Biochemist: How does an antibody grip a surface where glutamates, arginines and small hydrophobic patches lie close together? That is the problem at this site on the glycerol-3-phosphate responsive antiterminator from Pirellulales.

The target sequence: MPRTTIDKCLRKPVIPVVWDPSKNIDALSQASMIIMQGGTLADLPRTLDRFAEQKLSPVAIFAHIDLISGLENSEAALEYLAEFNRFAGIVTVHHYLAKPARRLGLLSIVRLFLSDSRAVDRGIAVATKSQADAIEILPAVAAVKVASDLNRCGLPRIGGGLCRTEADVQEAIESGCRSVTSTRPELWALNA

The starting Fv: VH: EVQLVESGGGLVKPGGSLRLSCAASGFTINEFFLHWVRQAPGKGLEWVSSISAKLGKTYYADSVKGRFTISRDNSGNSLFLQMNSLRVEDTAVYYCARMRSFPSKKNPKLKPSNWGQGTLVTVSS VL: QSVLTQTPSASGTPGQRVTISCSGSRSIMGNGLVYWFQQFPGAAPQLLIYRNDERSSGVPARFSGSKSDTSASLAISGLRSEDEAHYYCAALDPSRNQWVFGGGTKVTVL

The predicted pose of the binder on its target:
């Protein structure tokens, strides 16, 4: 049984992408979910302890399994992440991890890079066949261009990449995204 | 101050055409999704058409597709709805609207939703 | 005919709690964002709730929204005479970037 639902994780407009939460506790506490990426396997337990901060307790944490150095894209890695009993889910380009994640009670977000029309066709096929809980569309502007093509996907959409301003976030969400990922702390403030 | 002002409504016979205009002030229209929403007398709200911000992609309700065309003039900061092959069931007050997914933090003067006063279109023989 | 179905009316006395429901498909309700609008006679609609349960600026706390996979609710606690209006749910359909509106609910304060 999953710890939460994808709908609850996508309640706020911006999903912070960060490794160490320490410098931004107040802004991060306004989010419904956070994506951890950019660190190492060795540093993961220590860094996850910093998310034990009371203000961050309600915030769902997702591990970007592809972008944690030393972590394999395997079911064993998913078992390791599940043992922390803190992660709500994973983020990955590897759609085949979605089924094992679900068996372990983890949500999954599959990333789709939509650079051209063939990438769109492949991405829709991947999304249709995966047991992912949501998809992330990169770049976020692609969601605007291909909204009608994505109508058969059936999964909540997240915009990622190249969002610099509030207007970029608004356009992505108005084109069908639930939320937008960002590493920019100034955009995290939009959750307040 | 943000304002949306519709004009161009009136009485027209079935099969006729009208062009609605919406003059926007207090914001730049190509930076936002804009919408036409209509309300028949005594009835509820019905979405009609939208145009996206930077890309200008257009969307239409099935009931108007092929008959109505949304467009904008960025230099004149105006939105338009060309209505052709009008039918009695198109009779409604037509609103021009900006509807946001969340409030602006960087521009507090932009309300999360802005609607014009509406313009009445009556299609009758 | 509405993709979103609302009961046509609801009523209460001052101080009571009134709940308005809005139902739709899982693709719209489960994956989408629900908004609530208030409309007084002769006026344009005004936004009450965005993103399922967030109150718009200036909206009293007695208005609250909630959503499940197939339905959404607007609750008005501490009902007041000025709450007499039509209320519309709306959703941004993520599958085609298209707004859909419910048929509306007239709230009468007795």

Structural biologist: Every structure and outcome we discuss is computed rather than measured. Numbering is sequential along each chain, and antibody residues carry a VH or VL label.

Biochemist: What happens with VH F102W in CDR-H3, VL G32E in CDR-L1 and VL D53L in CDR-L2?

Structural biologist: That mutant ranks worse than the start. VH F102 nestles against target P13, E166, V169, Q170, I173 and L190. Tryptophan packs only against P13, though it hydrogen-bonds to the L190 backbone. VL E32 gains a salt bridge to target R157, while VL L53 gives up one to R11. Either loss could contribute.

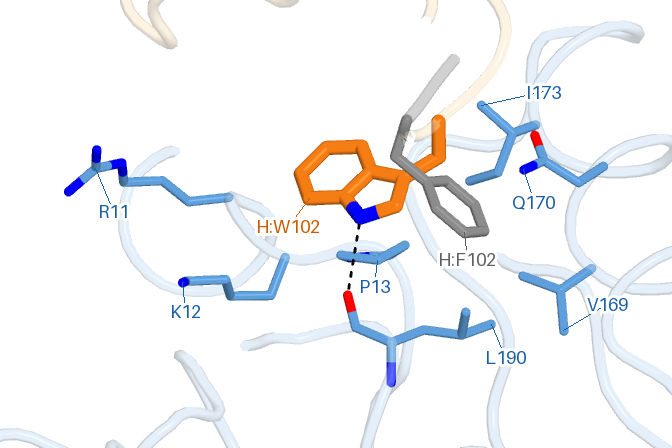
VH F102W near target P13, I173 and L190, with the old side chain gray, the new one orange and target residues blue. Each close-up shows one of several predicted models, with close polar atoms joined by dashes; the text goes by what most predictions agree on, which may be fewer bonds.

Biochemist: And VL N52W alone, in CDR-L2?

Structural biologist: By the model, it is less likely to bind than the start. Asparagine grazes target D7 and R178, whereas tryptophan lies against both and R11. However, VH R100 and VH S101 lose contacts with target Q170, so the added bulk may shift the fit elsewhere.

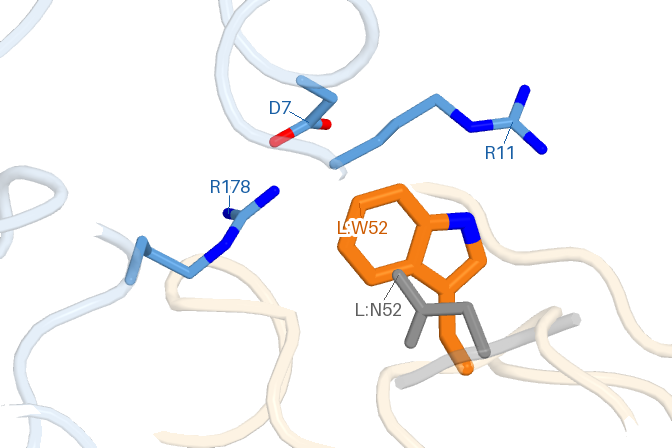
VL N52W beside target D7, R11 and R178.

Biochemist: What about VL L33K in CDR-L1?

Structural biologist: It ranks far worse than the start. The leucine rests against target R178, where a lysine would plausibly be repelled. That is an inference, since the mutant yields no reliable complex.

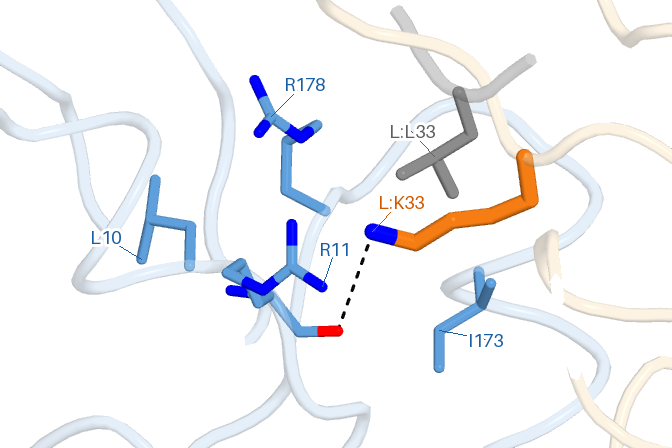
VL L33K with target L10, R11, I173 and R178.

Biochemist: How does VH F102L fare?

Structural biologist: It ranks about level with the start, which remains the running best. Leucine keeps the packing against target P13 and the backbone hydrogen bond to Q170, but loses the ring's broader reach. The contacts don't explain why that costs so little.

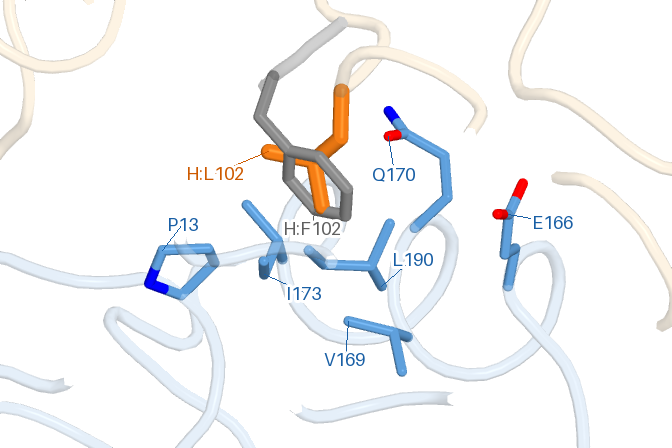
VH F102L among target P13, V169, Q170 and L190.

Biochemist: Suppose VH F102K comes with VH L55G in CDR-H2 and VL N97D in CDR-L3?

Structural biologist: That mutant is far less likely to bind than the start, by the model, and its placement is uncertain. Originally, VH L55 meets target V144, and VL N97 skims A147 and S175. Removing the leucine or putting a charge into the phenylalanine's largely hydrophobic niche could hurt, but neither is isolated.

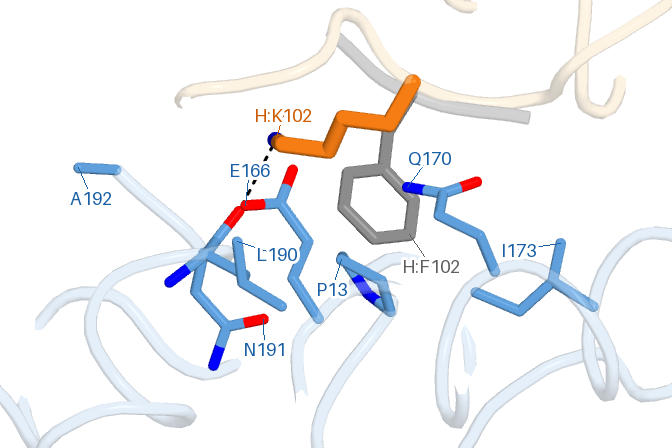
VH F102K near target P13, E166, I173 and L190.

Biochemist: And VH F102Y by itself?

Structural biologist: It ranks far worse than the start, with no dependable structure to inspect. Tyrosine adds only a hydroxyl, so I suspect the niche around target P13, V169 and L190 lacks room or a polar partner at the ring's tip.

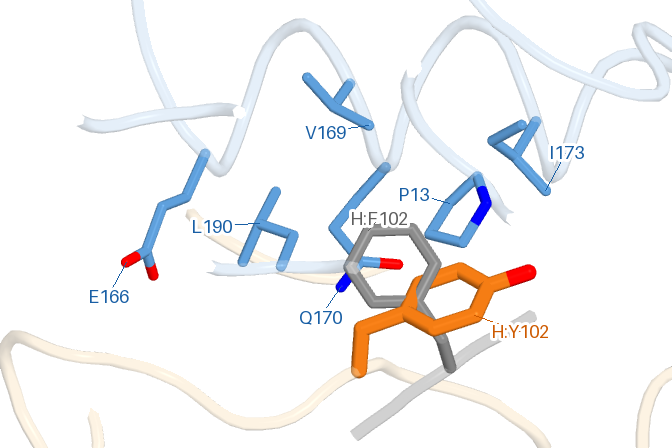
VH F102Y with target P13, V169, I173 and L190.

Biochemist: What comes of VL D53E together with VL L92R and VL P94D in CDR-L3?

Structural biologist: This mutant ranks far better and becomes the running best. VL E53 preserves the salt bridge to target R11. Where leucine leaned on target E174, VL R92 hydrogen-bonds to the backbone of E174 and S175, at a helix end where carbonyls are typically available. VL D94 replaces proline's backbone bond to target R157 with a salt bridge and also engages N151. It may offset the repulsion between VL R92 and target R157, though the credit belongs to the set.

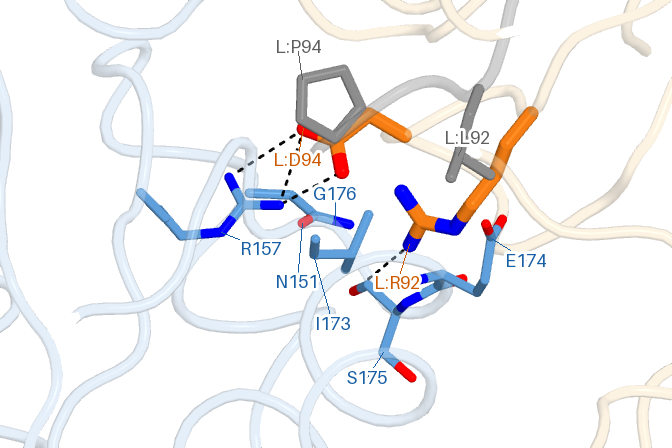
VL L92R and VL P94D with target N151, R157, E174 and S175.

Biochemist: On that background, what does VL E54F in CDR-L2 do?

Structural biologist: By the model, it is more likely to bind, and it joins the running best. A salt bridge to target K12 gives way to packing against the same residue. Lysine's long hydrocarbon stem can suit a ring, and an exposed ion pair may be worth little in water.

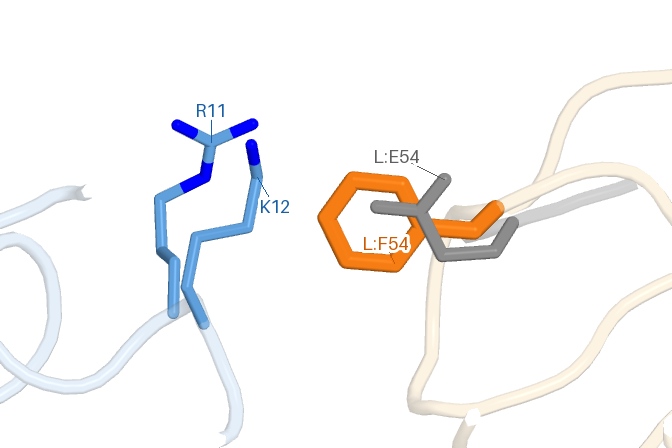
VL E54F beside target R11 and K12.

Biochemist: How about VH E31W in CDR-H1, VL R51W in CDR-L2 and VL R92T?

Structural biologist: They rank far worse than the running best, and no trustworthy complex emerges. VH E31 makes little contact, but VL R51 hydrogen-bonds to target S179 and the backbone of L10, R11, K12 and R178. Tryptophan probably cannot reproduce that network, nor threonine the reach of VL R92.

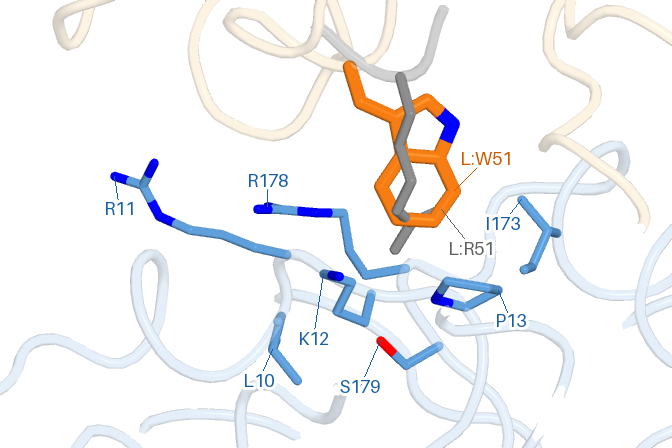
VL R51W amid target L10, R11, K12, R178 and S179.

Biochemist: And one change in each heavy-chain loop, VH F33V, VH S52Q and VH R100K?

Structural biologist: That mutant is far less likely to bind than the running best, by the model. VH F33 spans target Q170, E171 and E174, while valine reaches only E174. VH Q52 loses serine's hydrogen bond to target E171, and VH K100 lacks arginine's salt bridge to E166. Together they appear to loosen the hold on that helix.

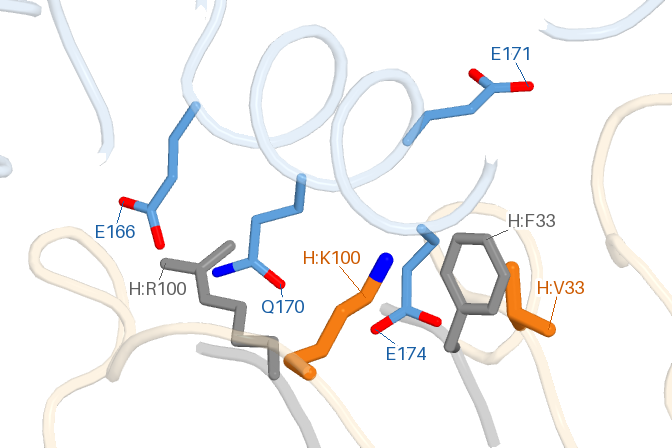
VH F33V and VH R100K along target E166, Q170, E171 and E174.

Biochemist: What of VH R100Q with VL N31F in CDR-L1 and VL W99K in CDR-L3?

Structural biologist: The ranking is essentially unchanged, so the running best stays. VH Q100 drops the salt bridge to target E166, while VL K99 forms one with E174, which tryptophan only brushed. VL F31 exchanges a hydrogen bond to target R178 for packing along G154, L155 and P156. Gains and losses may cancel.

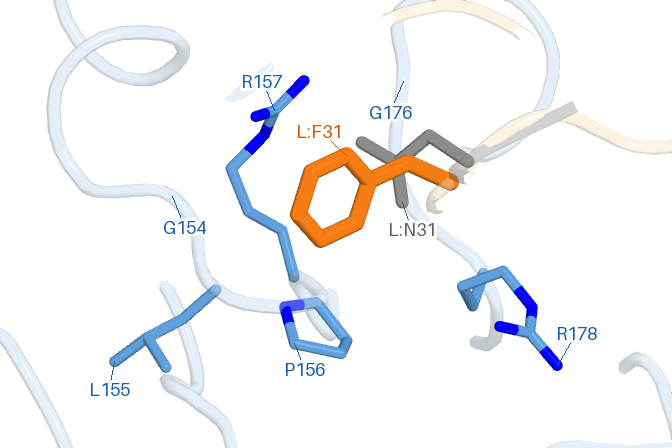
VL N31F near target G154, L155, P156 and R178.

Biochemist: Then VH F32W in CDR-H1, VH S104N in CDR-H3 and VL R51Q?

Structural biologist: Against the running best, this ranks far worse. VH W32 makes fuller contact with target Q170, and VH N104 retains the hydrogen bond to E166. VL Q51, however, loses arginine's whole hydrogen-bond network, making it the likeliest cause, though it isn't tested alone.

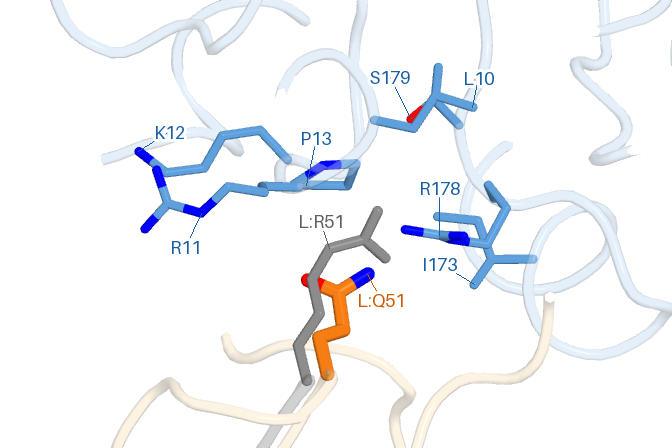
VL R51Q with target R11, K12, P13 and R178.

Biochemist: What if VH F102L returns alongside VL R26S and VL G30S in CDR-L1?

Structural biologist: The model makes it less likely to bind than the running best. VH L102 gives up packing with target V169, I173 and L190, and VL S30 loses glycine's backbone bond to R178. VL position 26 has no stable contact either way. Leucine alone is neutral in the starting design, so its companions or the new background may matter.

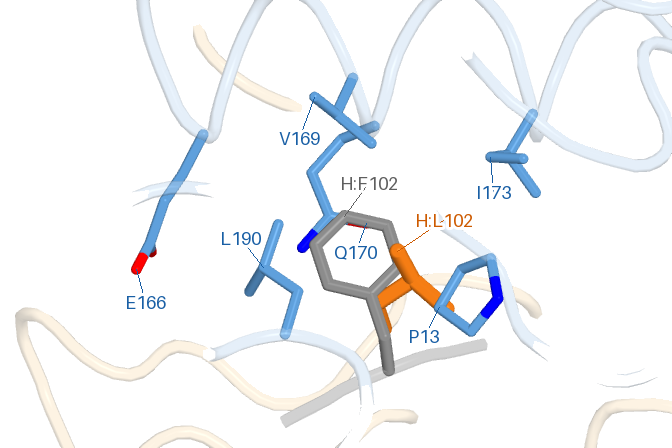
VH F102L beside target P13, V169, I173 and L190.

Biochemist: How do VH F33G, VL R51M and VL R92L fare together?

Structural biologist: They rank far worse than the running best. VH G33 trades the ring's packing for a backbone bond to target E174. VL M51 still meets target P13 and VL L92 grazes S175, but neither side chain can donate the hydrogen bonds the arginines supplied. Any of these losses could contribute.

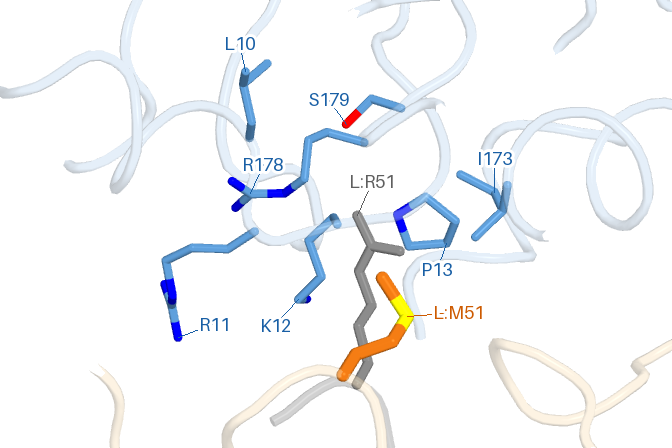
VL R51M among target R11, P13, R178 and S179.

Biochemist: And VH F32S, VH K106N in CDR-H3 and VL R92H?

Structural biologist: By the model, binding is far less likely than for the running best. VH S32 loses only a glancing contact with target Q170, and VH N106 keeps the backbone bond to E166. The shorter VL H92 no longer bonds to the backbone of target E174 and S175, which I suspect is the main cost.

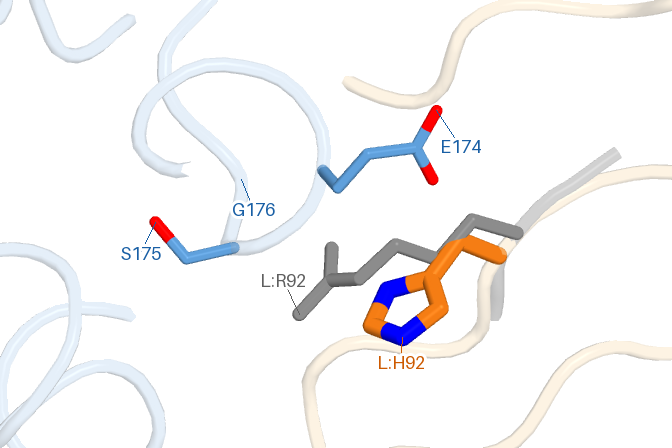
VL R92H near target E174, S175 and G176.

Biochemist: What does VL G32Q do?

Structural biologist: It ranks about the same as the running best and isn't kept. Glycine has no lasting contact, and glutamine only brushes target G176. Neighboring loop residues gain some packing while VL G30 loses its bond to target R178, apparently an even trade.

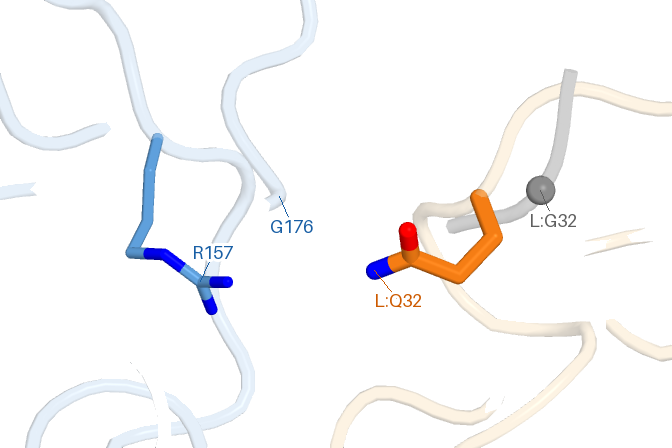
VL G32Q with target R157 and G176.

Biochemist: Which design is best overall?

Structural biologist: The one carrying VL D53E, VL E54F, VL L92R and VL P94D. It ranks far better than the start, and its interface is predicted with confidence.

Its sequence: VH: EVQLVESGGGLVKPGGSLRLSCAASGFTINEFFLHWVRQAPGKGLEWVSSISAKLGKTYYADSVKGRFTISRDNSGNSLFLQMNSLRVEDTAVYYCARMRSFPSKKNPKLKPSNWGQGTLVTVSS VL: QSVLTQTPSASGTPGQRVTISCSGSRSIMGNGLVYWFQQFPGAAPQLLIYRNEFRSSGVPARFSGSKSDTSASLAISGLRSEDEAHYYCAARDDSRNQWVFGGGTKVTVL

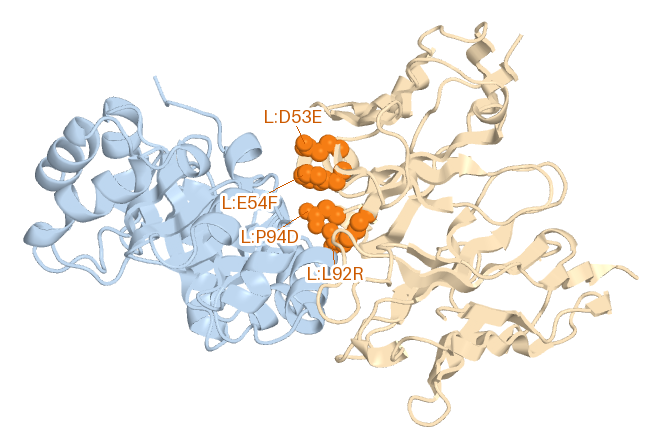
The whole final complex, with the target pale blue, the binder pale orange and side chains that differ from the start as orange spheres.

Biochemist: So what does this target want from a binder?

Structural biologist: The predictions favor arginines at VL 51 and VL 92 that donate hydrogen bonds to target backbone. Every mutant that removes either ranks far worse, though always with other changes present. Around them, the favored design places acids at VL 53 and VL 94 for target R11 and R157, and a ring at VL 54 against K12.

Along the target's acidic helix, the predictions favor keeping the ring of VH F33, the small hydroxyl side chain of VH S52 and the charged reach of VH R100. VH 102 suits phenylalanine, with leucine tolerated in the starting design. They argue against tyrosine there, lysine at VL 33 beside target R178, and tryptophan at VL 52, where extra local packing comes with a worse ranking.